A methionine on one of the target's helices lies beneath the first helix of the starting minibinder. The target is a heavy metal-binding domain-containing protein from Carnobacteriaceae, or possibly one domain of it.

Target sequence: MMLLTTTEHVVGYTIQKYCDVVFGEMMGFVEGLVDVAMDETELSDIREAAYLEMCMKASDLDANGIIGIRVHYQLLACGKVFVSCCGTAVKIEKA

Starting binder: VREIPPETIRKRKETLVALQRAKEEMAGDPVLRPVIRVLGRYRGSLDELLDDLARALANARNPRARAAAERAIRMVAELRERQRQ

Here is the predicted structure of the unmutated complex.
């Protein structure tokens, strides 16, 4: 089980090892919109793909957690959306 | 705190490895670029990837491109079946 959090710690767990910084990045397209807001379902799918990319990199480092997660969104030309997430891959144990 | 099952990570890795291998096998032939581009658009849904490959097959006129699209469809369909177990 890979645990993901934006915080520096997970309650009930201790950090045994700081493995490395890991990134997940995904680009997608959002249909031209008539309304005020971007379709949140499509954006969420792009973010989930970026998260899974980050998880794969953490898993390759033998990590079981990612802490300090930050997510960035960038609107690019022609309806493209770029999602980048990063965090610190860690090995954690139950306290 | 969000929990991601190890099986989800494993299946995603398996898919990306298979797609990369397929793209590398095709990379030496410019006629196959349209199929390579479809494989590069994978965003996490094997169903959507199969739909995209079917469209590429329907639009391909060159026999090598048609054969490549058919091989890609079989490979992705087999991946999807294995991952459904």
């Amino acid at each position: 089980m890979m645990l993901l959090t934006t915080t520096e710690h997970v309650v009930g767990y201790t950090i045994q090892k700081y493995c490395d910084v890991v990134f997940g990045e995904m680009m997608g397209f959002v249909e031209g919109l008539v309304d005020v807001a971007m379709d949140e379902t499509e954006l969420s799918d792009i973010r989930e793909a970026a998260y899974l990319e980050m998880c794969m990199k953490a898993s390759d480092l033998d990590a079981n957690g990612i802490i300090g997660i930050r997510v960035h969104y960038q609107l690019l030309a022609c309806g493209k959306v770029f999602v980048s997430c990063c965090g610190t891959a860690v090995k954690i144990e139950k306290a | 705190v969000r929990e991601i099952p190890p099986e989800t990570i494993r299946k995603r890795k398996e898919t990306l490895v298979a797609l990369q291998r397929a793209k590398e096998e095709m990379a030496g032939d410019p006629v196959l670029r349209p199929v390579i581009r479809v494989l590069g658009r994978y965003r996490g849904s094997l169903d959507e990837l199969l739909d995209d490959l079917a469209r590429a097959l329907a639009n391909a006129r060159n026999p090598r491109a048609r054969a490549a699209a058919e091989r890609a469809i079989r490979m992705v369909a087999e991946l999807r079946e294995r991952q459904r177990q």

That methionine is the target's Met56. Nearby, the binder's N-terminal strand pairs with the target's Met2 and Leu4. Every structure and binding effect here is inferred by computation rather than observed. All mutations are in the binder, and each mutant is built on and compared with the working design, the best so far.

## Mutant 1

The predicted effect of Arg2Tyr with Glu3Asp on binding is a reduction. In the starting strand, Arg2 forms a salt bridge with target Glu48 and a backbone hydrogen bond with target Leu4, while Glu3 rests on target Met1 and Leu3. The mutant cannot be placed reliably on the target, so its contacts offer no explanation. It is dropped.

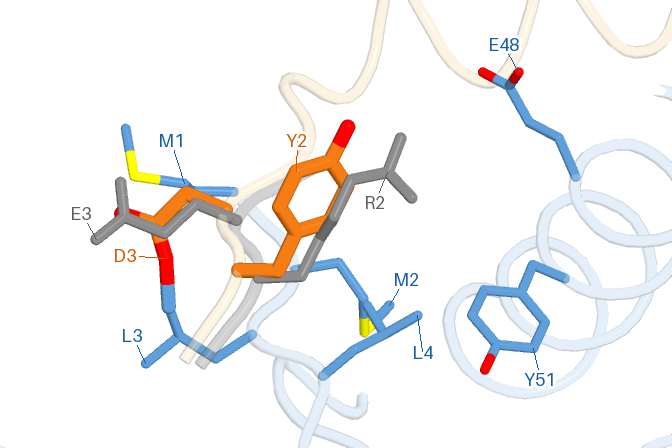
Arg2Tyr and Glu3Asp near target Met1, Leu3, Leu4 and Glu48, with old side chains gray, new ones orange and target residues blue. These views use one predicted model apiece and draw its polar contacts as dashes; only those that persist from model to model count as bonds in the text.

## Mutant 2

Lys13Tyr, modelled against the target, gives a large gain in affinity. On the first helix, Lys13 touches target Met56 and pairs with target Asp60. Tyrosine gives up that salt bridge and lies across target Ala49, Leu52, Glu53 and Met56, and the pose shifts. A broad ring probably covers this mostly nonpolar patch better than a thin, charged chain. This becomes the working design.

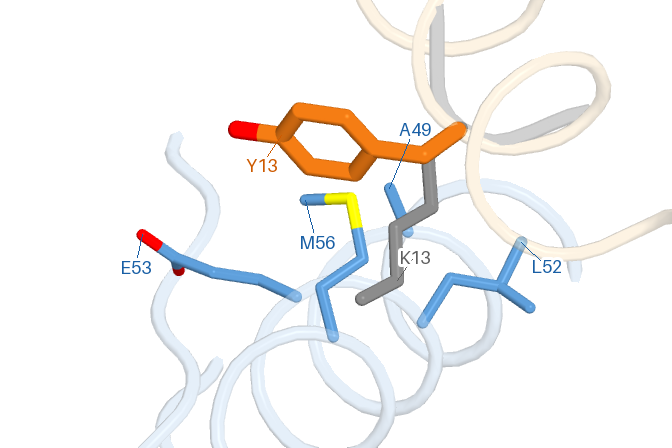
Lys13Tyr with target Ala49, Leu52, Glu53 and Met56, the old binder laid onto the new pose.

## Mutant 3

Pro5Asp with Ile9Leu is worth a look, because it sharply impairs predicted binding. Just before the first helix, position 5 loses its contact with target Met1, as does binder Pro6. Leu9 meets the same target residues as the isoleucine: Leu52, Cys55 and Met56. Looser packing on the methionine or a poorer fit of leucine's branching could be responsible. Neither mutation is kept.

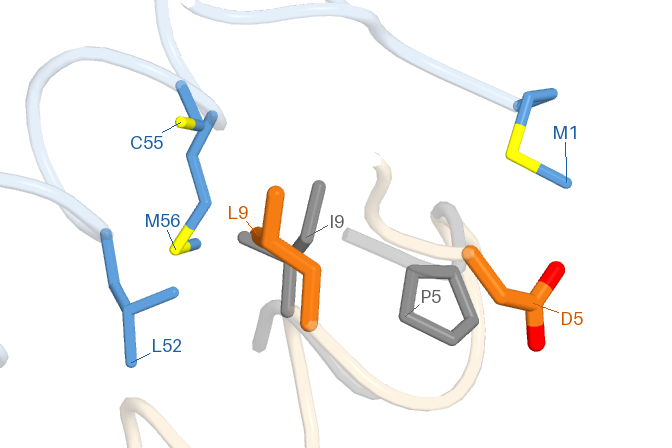
Pro5Asp and Ile9Leu with target Met1, Leu52, Cys55 and Met56.

## Mutant 4

The computed effect of Pro6Ala with Arg43His is neutral. Pro6, opening the first helix, leans on target Met1, which alanine only grazes. In a loop, position 43 loses a faint contact with target Thr41. Neither contact seems essential, and the working design stands.

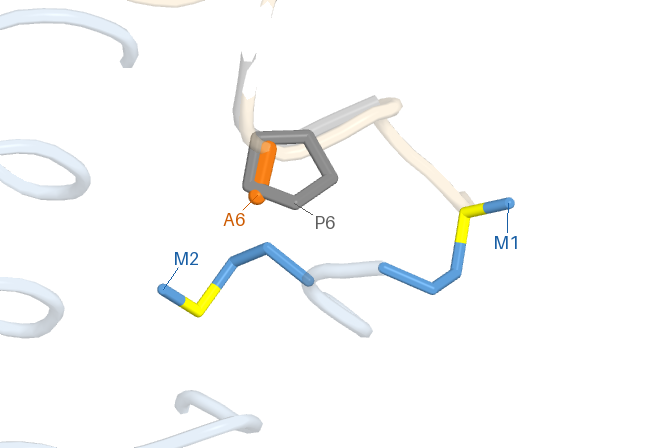
Pro6Ala beside target Met1 and Met2.

## Mutant 5

Gln20Ile with Ala27Arg shows a predicted gain in affinity. Gln20, on the first helix, touches target Met26 and Gly28 and hydrogen-bonds to the backbone of target Phe29. Isoleucine sits instead against Asp45 and Ile46 of the target helix, plausibly a good home for a nonpolar branch. Loop position 27 contacts target Phe29 before and after, and binder Tyr13 gains a hydrogen bond to target Glu53. The two mutations share the credit and are carried forward.

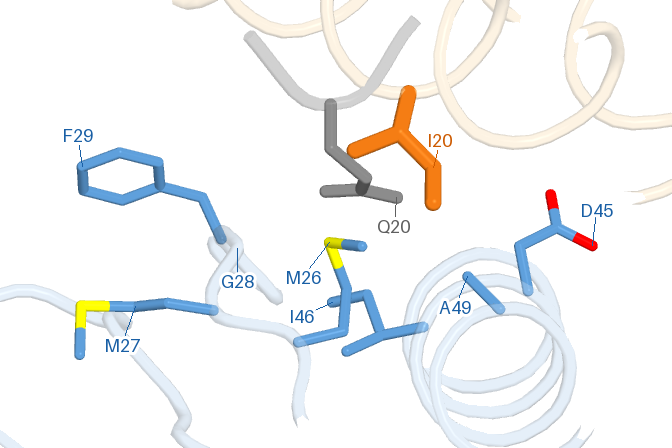
Gln20Ile with target Met26, Gly28, Phe29, Asp45 and Ile46.

## Mutant 6

Arg2Ile with Gly28Arg merits a look, because it barely moves predicted binding. Ile2 loses the salt bridge to target Glu48 but retains the backbone hydrogen bond to target Leu4, suggesting that strand pairing matters more than charge here. Loop position 28 has no lasting target contact in either form. The pair is set aside.

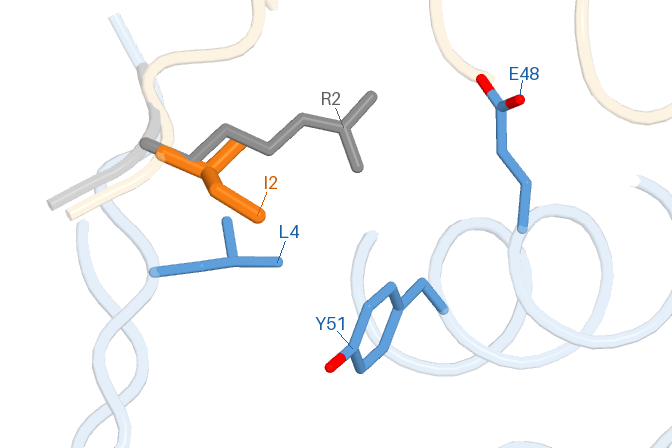
Arg2Ile beside target Leu4, Glu48 and Tyr51.

## Mutant 7

The modelled effect of Arg12Leu with Lys23Asn is a large reduction in binding. Both lie on the first helix. Leu12 scarcely reaches target Leu52, where the arginine rests, and the short, neutral Asn23 loses lysine's salt bridge to target Asp45. Binder Leu16 and Ile20 also lose contacts with target Asp45 and Ile46, respectively, so this stretch may be less well seated. Both mutations are discarded.

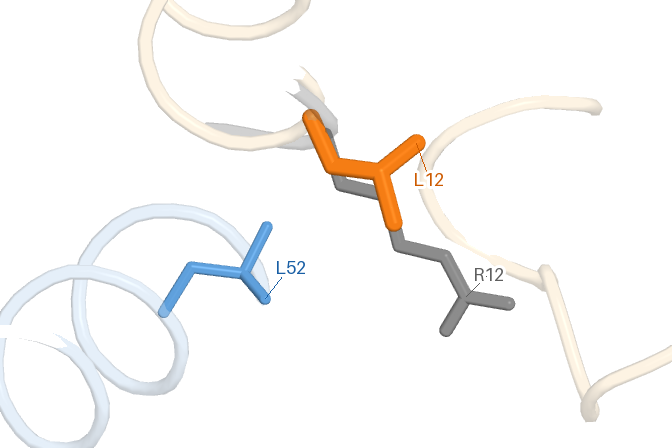
Arg12Leu beside target Leu52.

## Mutant 8

Arg2Glu with Pro5Glu yields essentially no change in predicted affinity. Glu2 stays paired with target Leu4 and trades the salt bridge for a hydrogen bond to target Tyr51. Glu5 still touches target Met1, unlike the shorter aspartate of mutant 3, so negative charge at position 5 is unlikely to explain that loss alone. The working design stands.

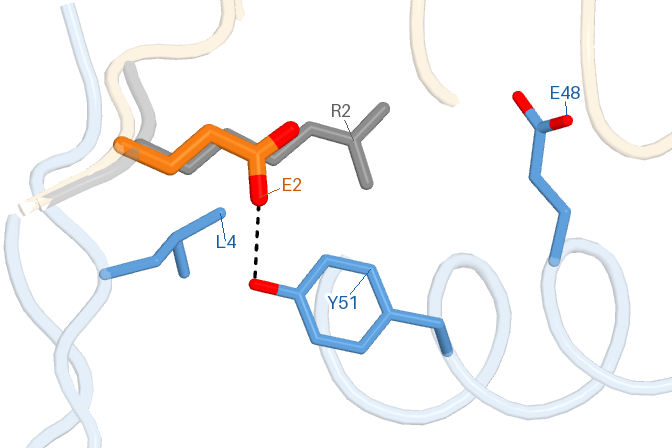
Arg2Glu beside target Leu4, Glu48 and Tyr51.

## Mutant 9

Arg33Leu with Arg37Lys is worth noting, because it leaves computed binding about where it was. On the second helix, binder Arg33 only brushes target Leu33, and neither its replacement nor either residue at position 37 holds a contact. These sites appear peripheral, and neither mutation is kept.

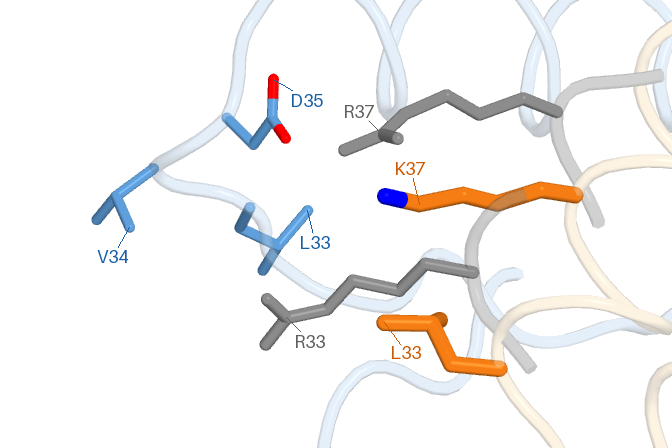
Arg33Leu and Arg37Lys near target Leu33, Val34 and Asp35.

## Mutant 10

The predicted effect of Lys23Arg with Arg27Tyr is neutral. Arg23 preserves the salt bridge to target Asp45 and also touches target Glu42. Tyr27 stays on target Phe29, reaches target Glu31 and hydrogen-bonds to the backbone of target Cys78. Binder Arg12 meanwhile leaves target Leu52. The added contacts bring no net benefit, and the pair is not adopted.

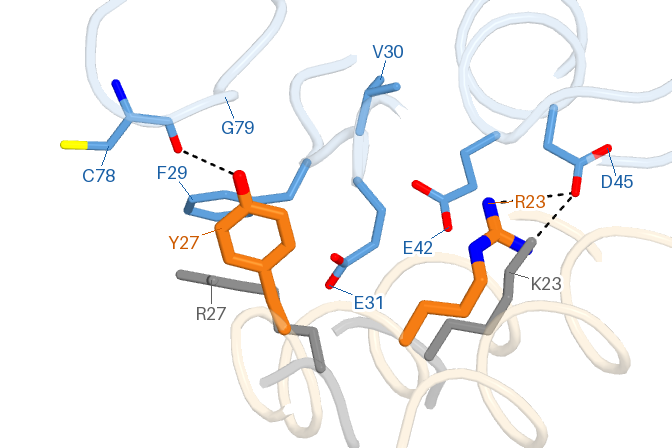
Lys23Arg and Arg27Tyr with target Phe29, Glu31, Glu42, Asp45 and Cys78.

## Mutant 11

Pro6Tyr produces no real change in modelled affinity. The ring leaves target Met1 and merely skims target Ser59, so its bulk apparently finds little to cover. Proline stays in the working design.

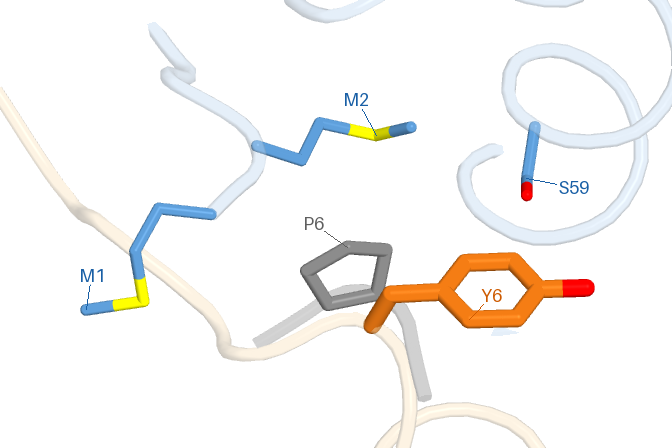
Pro6Tyr near target Met1, Met2 and Ser59.

## Mutant 12

Ile20Asn with Lys23Tyr deserves a look, because it impairs predicted binding. Polar Asn20 leaves target Asp45 and Ile46 for target Met26 and the Met27 backbone. Tyr23 gives up the salt bridge to target Asp45, touching target Phe29 and Glu42 and hydrogen-bonding to the Glu31 backbone. These contacts seem a poor exchange for the hold on the target helix, and the mutant is dropped.

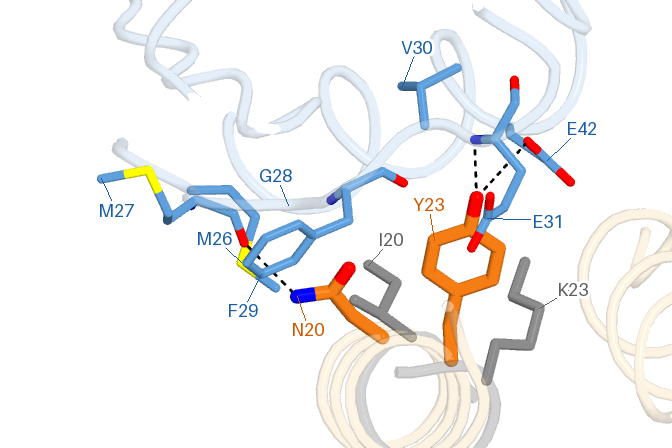
Ile20Asn and Lys23Tyr with target Met26, Met27, Phe29, Glu31 and Glu42.

## Mutant 13

The computed effect of Arg2Gln with Arg12Pro is neutral. Gln2 keeps the pairing with target Leu4 and swaps the salt bridge for a hydrogen bond to target Tyr51. Pro12 hardly touches target Leu52, much like the leucine of mutant 7, which points toward Lys23Asn as the likelier cause of that loss. The working design stands.

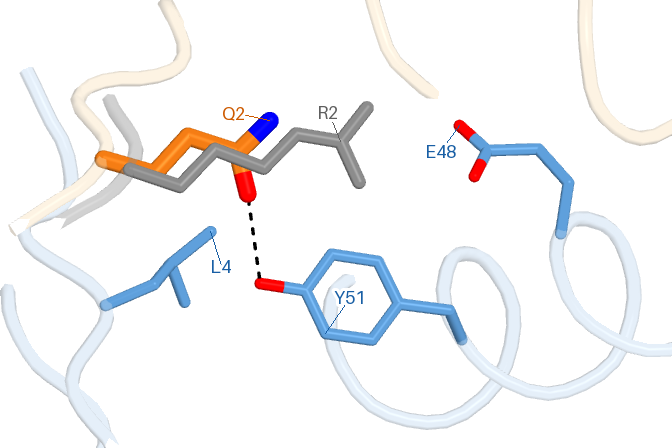
Arg2Gln beside target Leu4, Glu48 and Tyr51.

## Mutant 14

Ile9Val with Tyr13Glu brings a predicted loss in affinity. The smaller Val9 keeps target Leu52, Cys55 and Met56 but no longer reaches target Met2. Glu13 loses target Ala49 and puts a negative charge beside target Glu53, where tyrosine makes a hydrogen bond. Repulsion and thinner packing may both contribute. Neither mutation is kept.

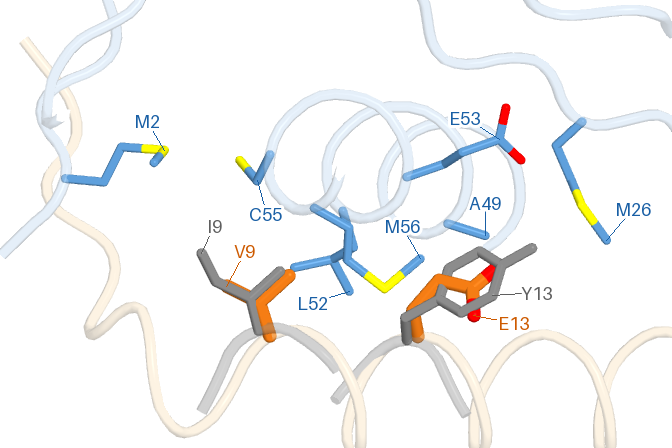
Ile9Val and Tyr13Glu with target Met2, Ala49, Leu52, Glu53 and Met56.

## Mutant 15

Ile20Ala with Arg27Ala is worth a look, because it weakens modelled binding. Ala20 loses target Asp45 and Ile46 and only grazes target Met26, whereas Ala27 still touches target Phe29. Binder Tyr13 also loses its hydrogen bond. The missing bulk at position 20 is a plausible cause, though it is not isolated. The mutant is discarded.

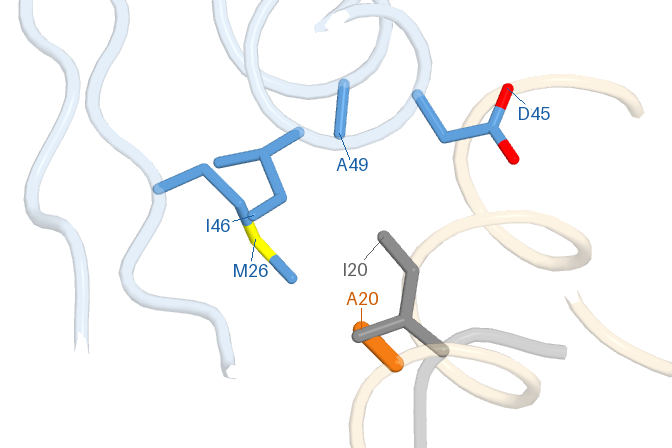
Ile20Ala with target Met26, Asp45 and Ile46.

## Mutant 16

The predicted effect of Arg33Thr is neutral. Threonine loses the glancing contact with target Leu33, again suggesting that this second-helix position contributes little. It is not adopted.

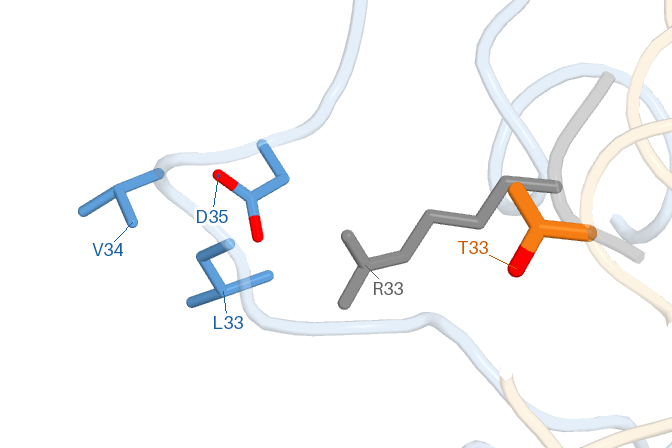
Arg33Thr near target Leu33, Val34 and Asp35.

## Mutant 17

Pro6Asp with Gly40Arg shows a computed gain in affinity. Asp6 keeps the contact with target Met1 and adds hydrogen bonds to the target's Met1 and Met2 backbone, which proline's side chain cannot make. On the second helix, Gly40 barely meets target Thr41, while arginine hydrogen-bonds to it and lies against target Met38. Binder Lys23 gains a salt bridge to target Glu42. Either mutation could drive the gain, and both are kept.

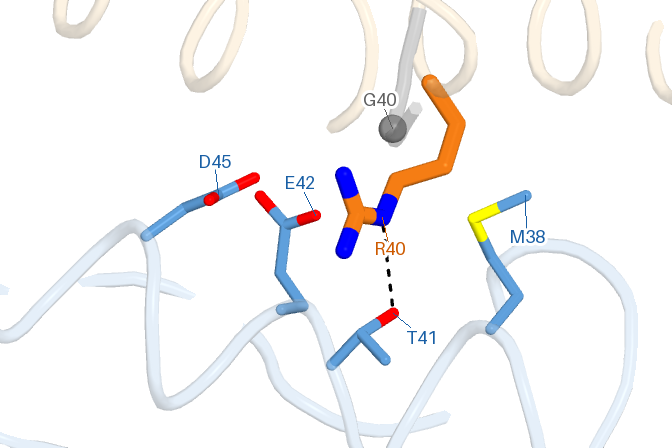
Gly40Arg with target Met38, Thr41, Glu42 and Asp45.

## What the predictions favor

The best design carries Pro6Asp, Lys13Tyr, Gln20Ile, Ala27Arg and Gly40Arg. Its modelled interface is confident, and it is predicted to bind far better than the start.

Final binder: VREIPDETIRKRYETLVALIRAKEEMRGDPVLRPVIRVLRRYRGSLDELLDDLARALANARNPRARAAAERAIRMVAELRERQRQ

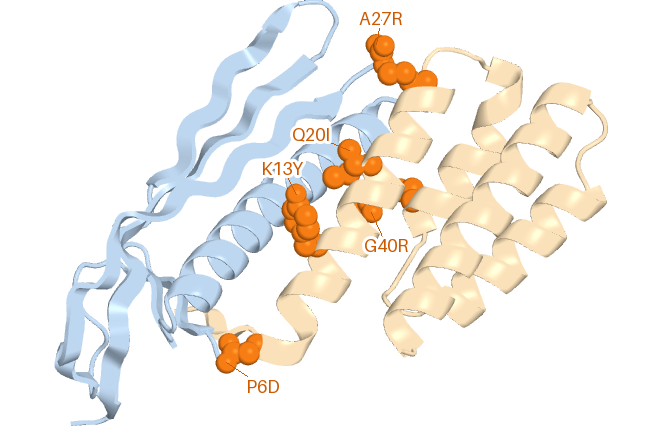
The final complex, with the target pale blue, the binder pale orange and side chains that differ from the start as orange spheres.

The predictions favor a binder whose first helix covers the target helix from Glu42 to Met56. The clearest preference is tyrosine at binder position 13, over target Ala49, Leu52, Glu53 and Met56. Paired mutations suggest isoleucine at 9 against target Cys55 and Met56, a bulky nonpolar residue at 20 against target Ile46, and lysine or arginine at 23 facing target Asp45.

At the edges, the models favor keeping the N-terminal strand paired with target Met2 and Leu4, and they reward Asp6 and Arg40 together. Binder positions 2 and 33 accept varied side chains. The changes to avoid, each seen only in combination, are an acid at 13 beside target Glu53, a small or polar residue at 20, loss of the positive charge at 23, and the pairs Arg2Tyr with Glu3Asp and Pro5Asp with Ile9Leu.